Side-chain variants of a nanobody designed against barrier-to-autointegration factor

Target, barrier-to-autointegration factor: MTTSQKHQDFVAEPIGDKSLGTLVGIGDVLGRKLEDKGFDKAYVVLGQFLVLKDLFREWLKDTCGANAKQSRDCYGCLKEWCDAFL

Starting nanobody (VHH): EVQLVESGGRLVRTGGSLRLSCAASGYTDDYYVDGWFRQAPGKEREVVAAIPSGGDPPWYADSVKGRFTISRDNAKNTVYLQMNSLKPEDTAVYYCARVVLRKRGGRVTRAVMYWGQGTQVTVSS

A model of the two together, with the target as the first chain:
Amino acid sequence: MTTSQKHQDFVAEPIGDKSLGTLVGIGDVLGRKLEDKGFDKAYVVLGQFLVLKDLFREWLKDTCGANAKQSRDCYGCLKEWCDAFL
Amino acid sequence: EVQLVESGGRLVRTGGSLRLSCAASGYTDDYYVDGWFRQAPGKEREVVAAIPSGGDPPWYADSVKGRFTISRDNAKNTVYLQMNSLKPEDTAVYYCARVVLRKRGGRVTRAVMYWGQGTQVTVSS
């Protein structure tokens, strides 16, 4: 179970203008790579998640080099957030 | 409200090219992502390509990478899918879609997915 504090913090509130670093699995390195490509807020990444669904993890790997754990964690927090708020 | 209307689907031969158009109507200053999806008979609808508002960078499914190009003309509020080197396995109804992330009080609180009606692409051998 990935019930980290970062995960719990992310899903506890609306997404707003949260930075990329609030996404589980996205630290400074991956965040910088995403920003270089124009994806500069958590809600922008949420948009990709909503369009791509099952292919979101592949997009994340292709876009910023996320490994299997990082992409799974990011997918998980976004899915749980969507289940709670959308 | 956003309305999406696809056009351009038709019968083409293997190896041919075709450009699909998706005209969007309605206004929004919210963030959105446009996508082209397809559904072949007996299969689930799948995403083919996506392009965020602002236009950078698009993403492509592996099955179409190098052959298909998604683009947007903001002046016409229209999204295109250029399809080259078409194969029989590209035969499907093609749908455009737009997901809009709506804000209330500076916070994203709703996501709305708009779909077009679909346009049939048939690739013959």
């Amino acid at each position: 179970m990935t019930t980290s504090q970062k995960h719990q913090d992310f899903v506890a509130e609306p997404i707003g203008d949260k930075s990329l670093g609030t996404l589980v699995g996205i630290g400074d390195v991956l965040g910088r790579k995403l920003e270089d490509k124009g994806f500069d807020k958590a809600y922008v990444v949420l948009g990709q998640f909503l369009v791509l669904k099952d292919l979101f993890r592949e997009w994340l790997k292709d876009t910023c080099g996320a490994n299997a754990k990082q992409s799974r964690d990011c997918y998980g927090c976004l899915k749980e957030w969507c289940d709670a708020f959308l | 409200e956003v309305q999406l209307v696809e056009s351009g689907g038709r019968l083409v031969r293997t190896g041919g090219s075709l450009r699909l158009s998706c005209a969007a109507s309605g206004y929004t200053d919210d963030y959105y992502v446009d996508g082209w999806f397809r559904q072949a008979p007996g299969k689930e609808r799948e995403v083919v390509a996506a392009i965020p508002s602002g236009g950078d960078p698009p993403w492509y499914a592996d099955s179409v990478k190098g052959r298909f190009t998604i683009s947007r003309d903001n002046a016409k509020n229209t999204v295109y899918l250029q399809m080259n080197s078409l194969k029989p396995e590209d035969t499907a109804v093609y749908y455009c879609a737009r997901v809009v992330l709506r804000k209330r009080g500076g916070r994203v609180t709703r996501a709305v997915m708009y779909w077009g009606q679909g346009t049939q692409v048939t690739v013959s051998s």

The site combines a largely hydrophobic helical surface of the target (Tyr43 to Trp59, bordered by Asp62) with its loops at Pro14 to Asp17 and Gly38 to Phe39. The binder covers it with all three complementarity-determining loops (CDRs) and part of its framework. Numbering is sequential along each chain and follows no antibody scheme.

All structures and all statements about binding come from computation, not measurement. Each round applies one or more swaps to the template, meaning the best binder so far, and is judged against it.

1. Y31F leaves predicted binding essentially unchanged. Either ring at this CDR1 position rests against target Tyr43 and Val44, suggesting that the hydroxyl adds little. The template keeps Tyr31.

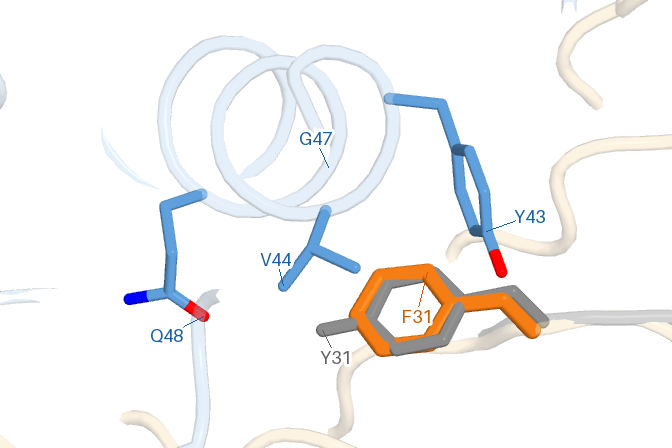
Y31F beside target Tyr43, Val44, Gly47 and Gln48, with the old side chain gray, the new one orange and target residues blue. In every panel, a dashed line is a polar contact in that particular model; the description keeps to bonds found in a majority of the models.

2. G105N is predicted to be harmless. Neither glycine nor asparagine at this CDR3 position makes lasting contact with the target, and the swap is not retained.

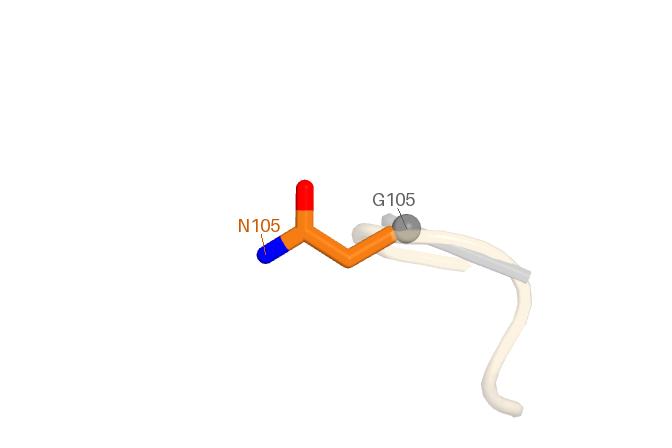
G105N, with no target residue near enough to be drawn.

3. With L101I, the design is predicted to bind about as tightly as the template. In CDR3, Leu101 lies against target Tyr43 and Leu46, whereas isoleucine meets Leu46 and Gly47. A hydrogen bond also appears between binder Trp59 and target Asp62. The rearrangement brings no net gain, and Leu101 stays.

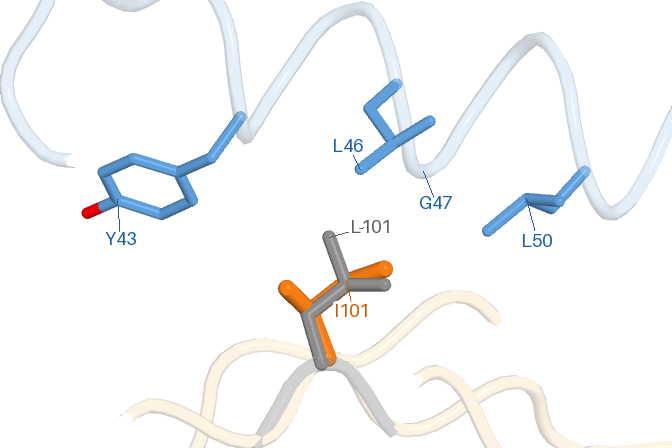
L101I with target Tyr43, Leu46, Gly47 and Leu50.

4. A50V/V108A gives a comparable predicted binder. In CDR2, Val50 settles against target Val51 and Leu52, which alanine only grazes, while in CDR3, Ala108 gives up valine's contacts with target Ile15 and Tyr43. Binder Asp56 now meets target Gly38, and binder Trp59 again bonds to target Asp62. Gains and losses may cancel, and neither swap is kept.

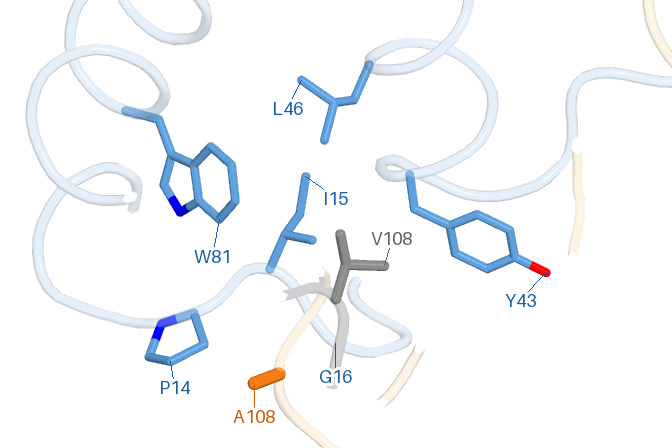
V108A with target Pro14, Ile15, Tyr43 and Trp81.

5. W59L/V108F is predicted to bind far more weakly. In the template, Trp59 of CDR2 covers target Leu52, Leu55 and Trp59, and binder Val108 sits against target Ile15 and Tyr43. The variant cannot be placed reliably on the target, so its contacts are unknown. Loss of the large ring, crowding at position 108 or both could be responsible, and the pair is dropped.

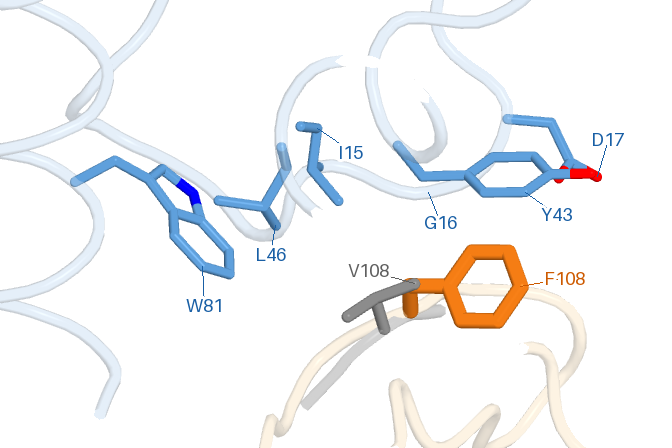
V108F with target Ile15, Tyr43, Leu46 and Trp81.

6. R107Y makes a far better predicted binder. Arg107 in CDR3 lies along target Pro14 and Gly16, and tyrosine keeps both contacts while adding Ile15. A flat ring plausibly fits this stretch of loop better than a flexible, charged chain. Elsewhere, binder Val99 loses target Val51, and binder Trp59 gains its hydrogen bond to target Asp62, although that bond comes without net benefit in rounds 3 and 4. Tyr107 enters the template.

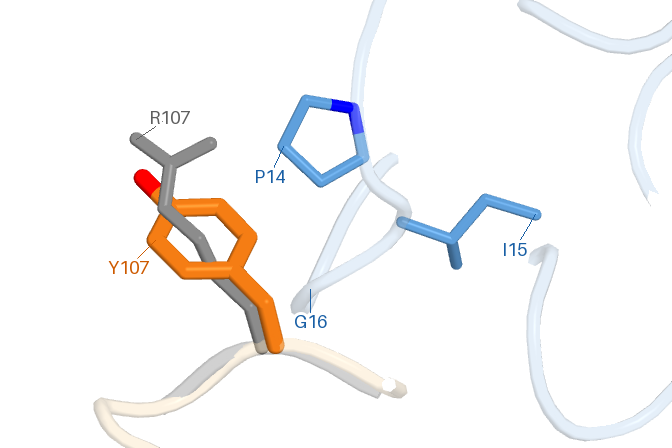
R107Y with target Pro14, Ile15 and Gly16.

7. D56G is predicted to be helpful. Asp56 in CDR2 only brushes target Lys37, and glycine is in similarly faint contact with Lys37, Gly38 and Phe39, so contacts do not explain the gain. Glycine may relax the binder loop or spare it the cost of partly burying a charge. The swap is carried forward.

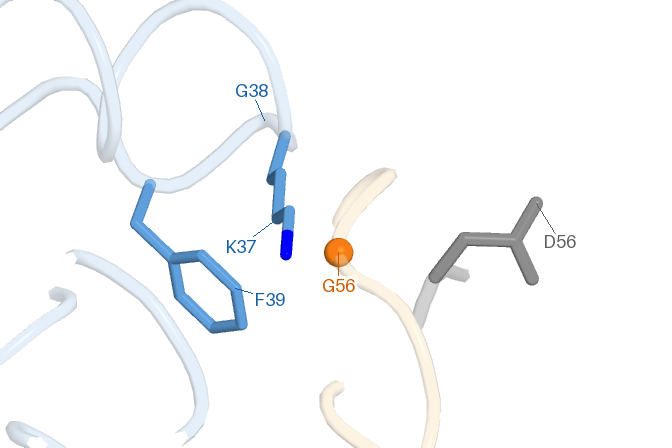
D56G with target Lys37, Gly38 and Phe39.

8. P57N/G106D has no appreciable effect on predicted binding. Pro57 in CDR2 leans on target Lys37 and Phe39; asparagine loses Phe39 but keeps Lys37 and forms a backbone-to-backbone hydrogen bond with it. Position 106 in CDR3 remains at the fringe of the interface. Binder Lys103 and Val108 lose contact with target Tyr43 and Trp81, respectively. The template is unchanged.

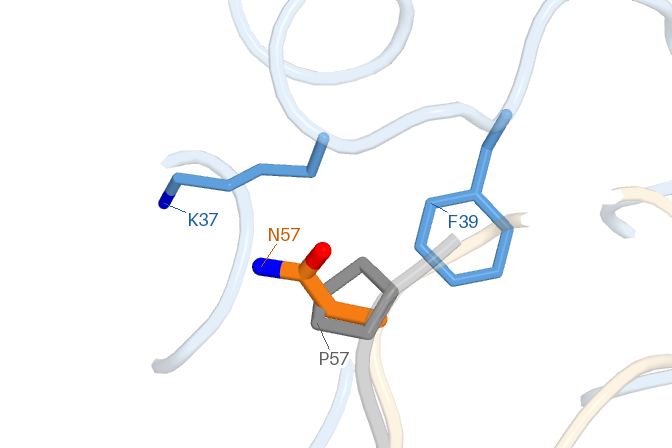
P57N with target Lys37 and Phe39.

9. L101F is predicted to be very harmful. Phenylalanine keeps leucine's contacts with target Tyr43 and Leu46 and adds Gly47, but the contacts around it shift. Binder Val108 and Met113 gain interactions, while binder Lys103 loses both target Tyr43 and its salt bridge to target Asp17, and binder Tyr107 loses target Pro14. The ring seems too bulky to fit without displacing the rest of CDR3, and Leu101 remains.

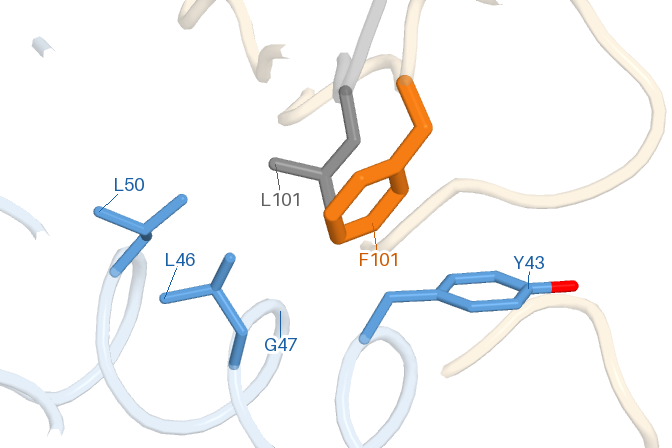
L101F with target Tyr43, Leu46, Gly47 and Leu50.

10. W59I yields a far poorer predicted binder. Isoleucine still reaches target Leu52 and Trp59 but lacks tryptophan's contact with target Leu55 and its hydrogen bond to target Asp62. A new contact between binder Ala50 and target Val51 does not compensate. Hydrophobicity alone appears insufficient here, and the swap is discarded.

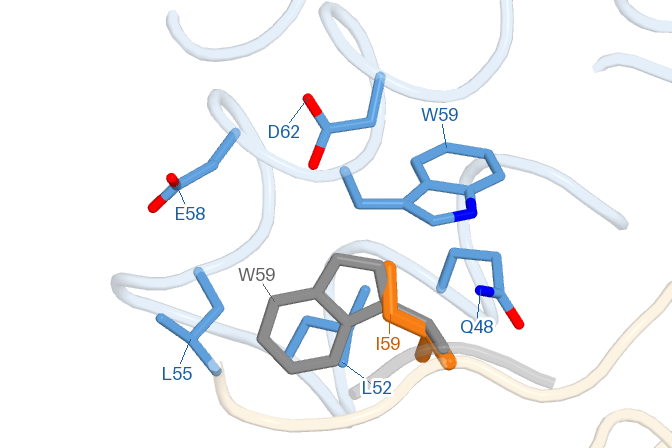
W59I with target Leu52, Leu55, Trp59 and Asp62.

11. The W59R variant is predicted to bind much more weakly. Arginine retains target Leu52 and Trp59 and forms a salt bridge with target Asp62, but it misses Leu55, and binder Lys65 loses its own bridge to that aspartate. One ion pair thus replaces another, apparently at the cost of the indole's broad hydrophobic cover. The template keeps tryptophan.

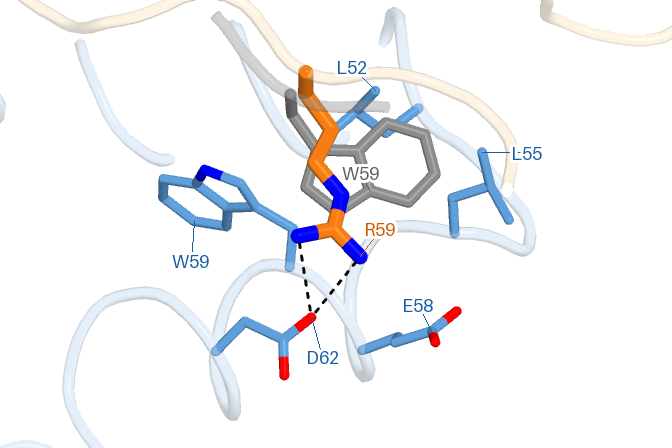
W59R with target Leu52, Leu55, Trp59 and Asp62.

12. G56Y is predicted to be harmful. Where glycine makes only glancing contact, tyrosine lies against target Gly38, Phe39 and Val44 and hydrogen-bonds to target Asp40. Binder Pro52, however, loses its hold on target Phe39, so the ring may win its contacts by disturbing the existing fit of CDR2. Gly56 stays.

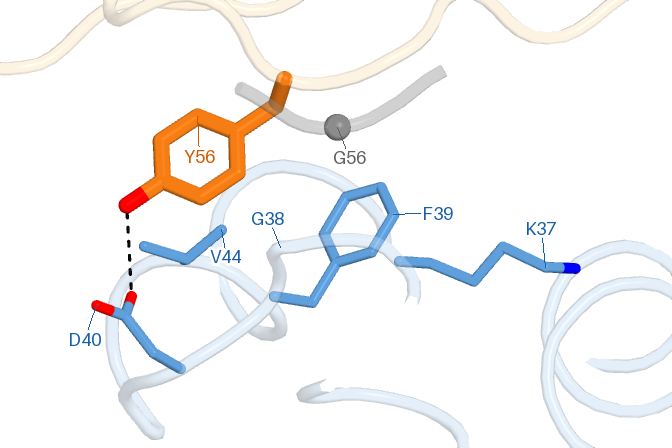
G56Y with target Gly38, Phe39, Asp40 and Val44.

13. G55A/G56L is neither a better nor a poorer predicted binder. Ala55 in CDR2 loses glycine's faint contact with target Lys37 and Gly38, while Leu56 gains firmer contact with target Gly38 and Phe39. Binder Pro52 keeps its contact this time, which may explain why the pair is tolerated. It is not adopted.

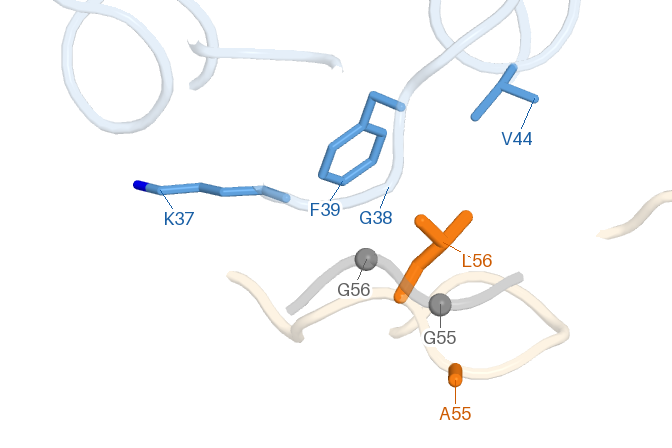
G55A/G56L with target Lys37, Gly38, Phe39 and Val44.

14. A50I/K103F is predicted to bind more tightly. Binder Ile50 presses against target Val51 and Leu52, which alanine scarcely reaches. In CDR3, Phe103 keeps lysine's contact with target Tyr43 and gives up the salt bridge to target Asp17. Both swaps set hydrophobic side chains against hydrophobic surface, but neither is tested alone, so the credit cannot be divided. Both join the template.

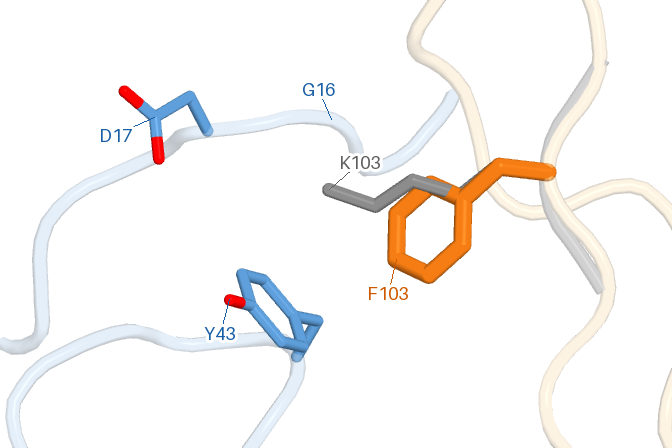
K103F with target Gly16, Asp17 and Tyr43.

15. F103N produces a much poorer predicted binder. Asparagine still touches target Tyr43, adds Gly16 and hydrogen-bonds to Asp17, and binder Tyr31, Trp59 and Leu101 also gain contacts. Binder Tyr107, however, loses target Ile15 and Gly16. The additions apparently cannot repay the loss of the phenyl ring and the disturbance to Tyr107. Phe103 is retained.

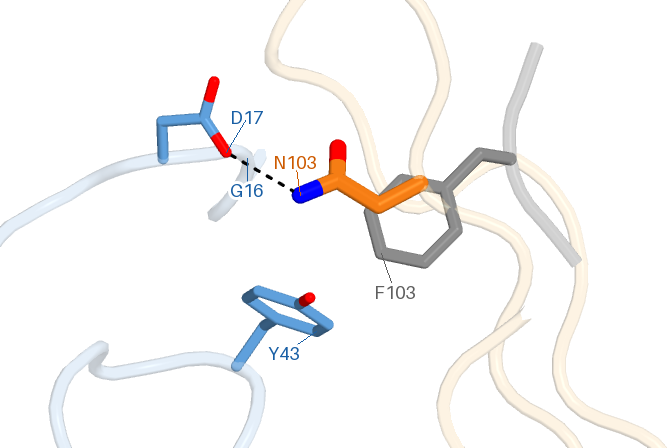
F103N with target Gly16, Asp17 and Tyr43.

16. F103Y is predicted to be strongly harmful. Tyrosine keeps the contact with target Tyr43 and adds target Gly16, so the contacts offer no clear explanation. One possibility is that the hydroxyl sheds water without finding a hydrogen-bond partner. The template again keeps Phe103.

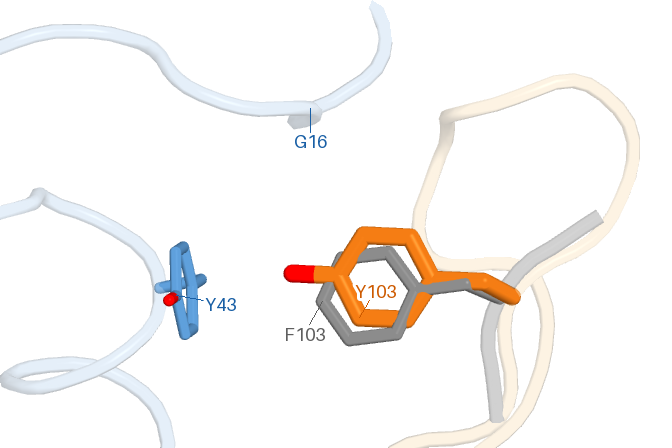
F103Y with target Gly16 and Tyr43.

17. With G106Y, the design is predicted to bind more weakly. Both residues merely skim target Ile15, Gly16 and Asp17, while binder Tyr31 gains a hydrogen bond to target Gln48 and binder Trp59 adds contact with target Asp62. These changes do not account for the loss, though a bulky ring may suit this part of CDR3 poorly. The swap is not kept.

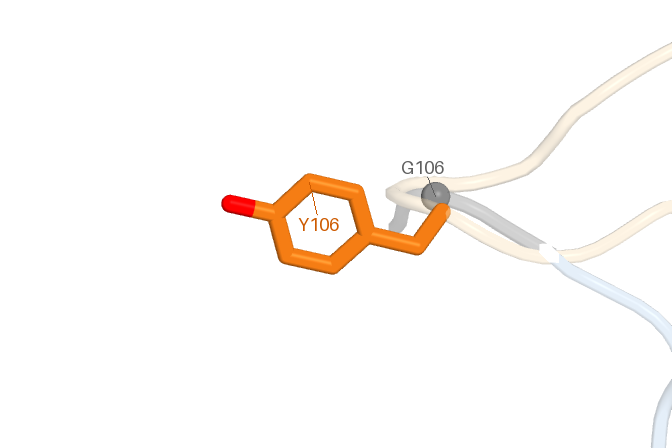
G106Y, with no target residue near enough to be drawn.

The best design overall is the template from round 14, which carries A50I/D56G/K103F/R107Y. It is a far better predicted binder than the starting nanobody, and its interface is modelled with confidence.

Final nanobody: EVQLVESGGRLVRTGGSLRLSCAASGYTDDYYVDGWFRQAPGKEREVVAIIPSGGGPPWYADSVKGRFTISRDNAKNTVYLQMNSLKPEDTAVYYCARVVLRFRGGYVTRAVMYWGQGTQVTVSS

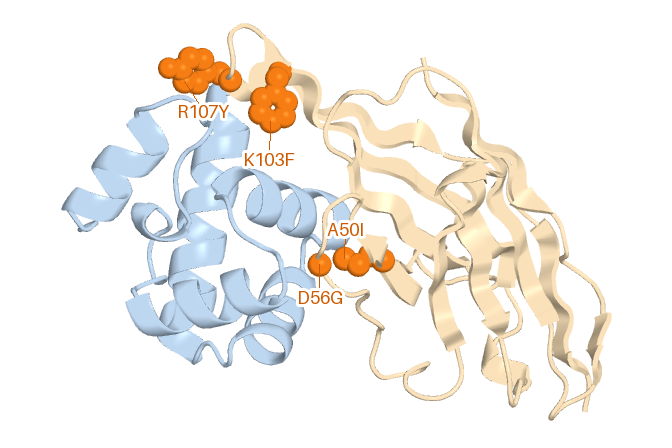
The final complex, with the target pale blue, the binder pale orange and side chains that differ from the start shown as orange spheres.

Against this target, the predictions favor a hydrophobic binding face with aromatic side chains at three binder positions. Trp59 spans target Leu52, Leu55 and Trp59 while hydrogen-bonding to target Asp62, Phe103 meets target Tyr43, and Tyr107 lies along target Pro14 to Gly16. Medium-sized aliphatic residues suit the helical surface: leucine or isoleucine at binder position 101, beside target Leu46, and isoleucine at 50, over target Val51 and Leu52, although the latter is tested only alongside Phe103. At binder position 56, glycine is favored over aspartate or tyrosine, and leucine is tolerated together with Ala55. Binder Val33, Phe37, Val47, Pro52 and Val99 supply further hydrophobic contact and Lys65 a salt bridge, but none of these is varied.

The predictions disfavor isoleucine or arginine at binder position 59, asparagine or even tyrosine at 103, and the aromatic rings tried at 56, 101 and 106. Several poorer predicted binders gain hydrogen bonds or other contacts, so any new interaction is best weighed against what the neighboring residues lose.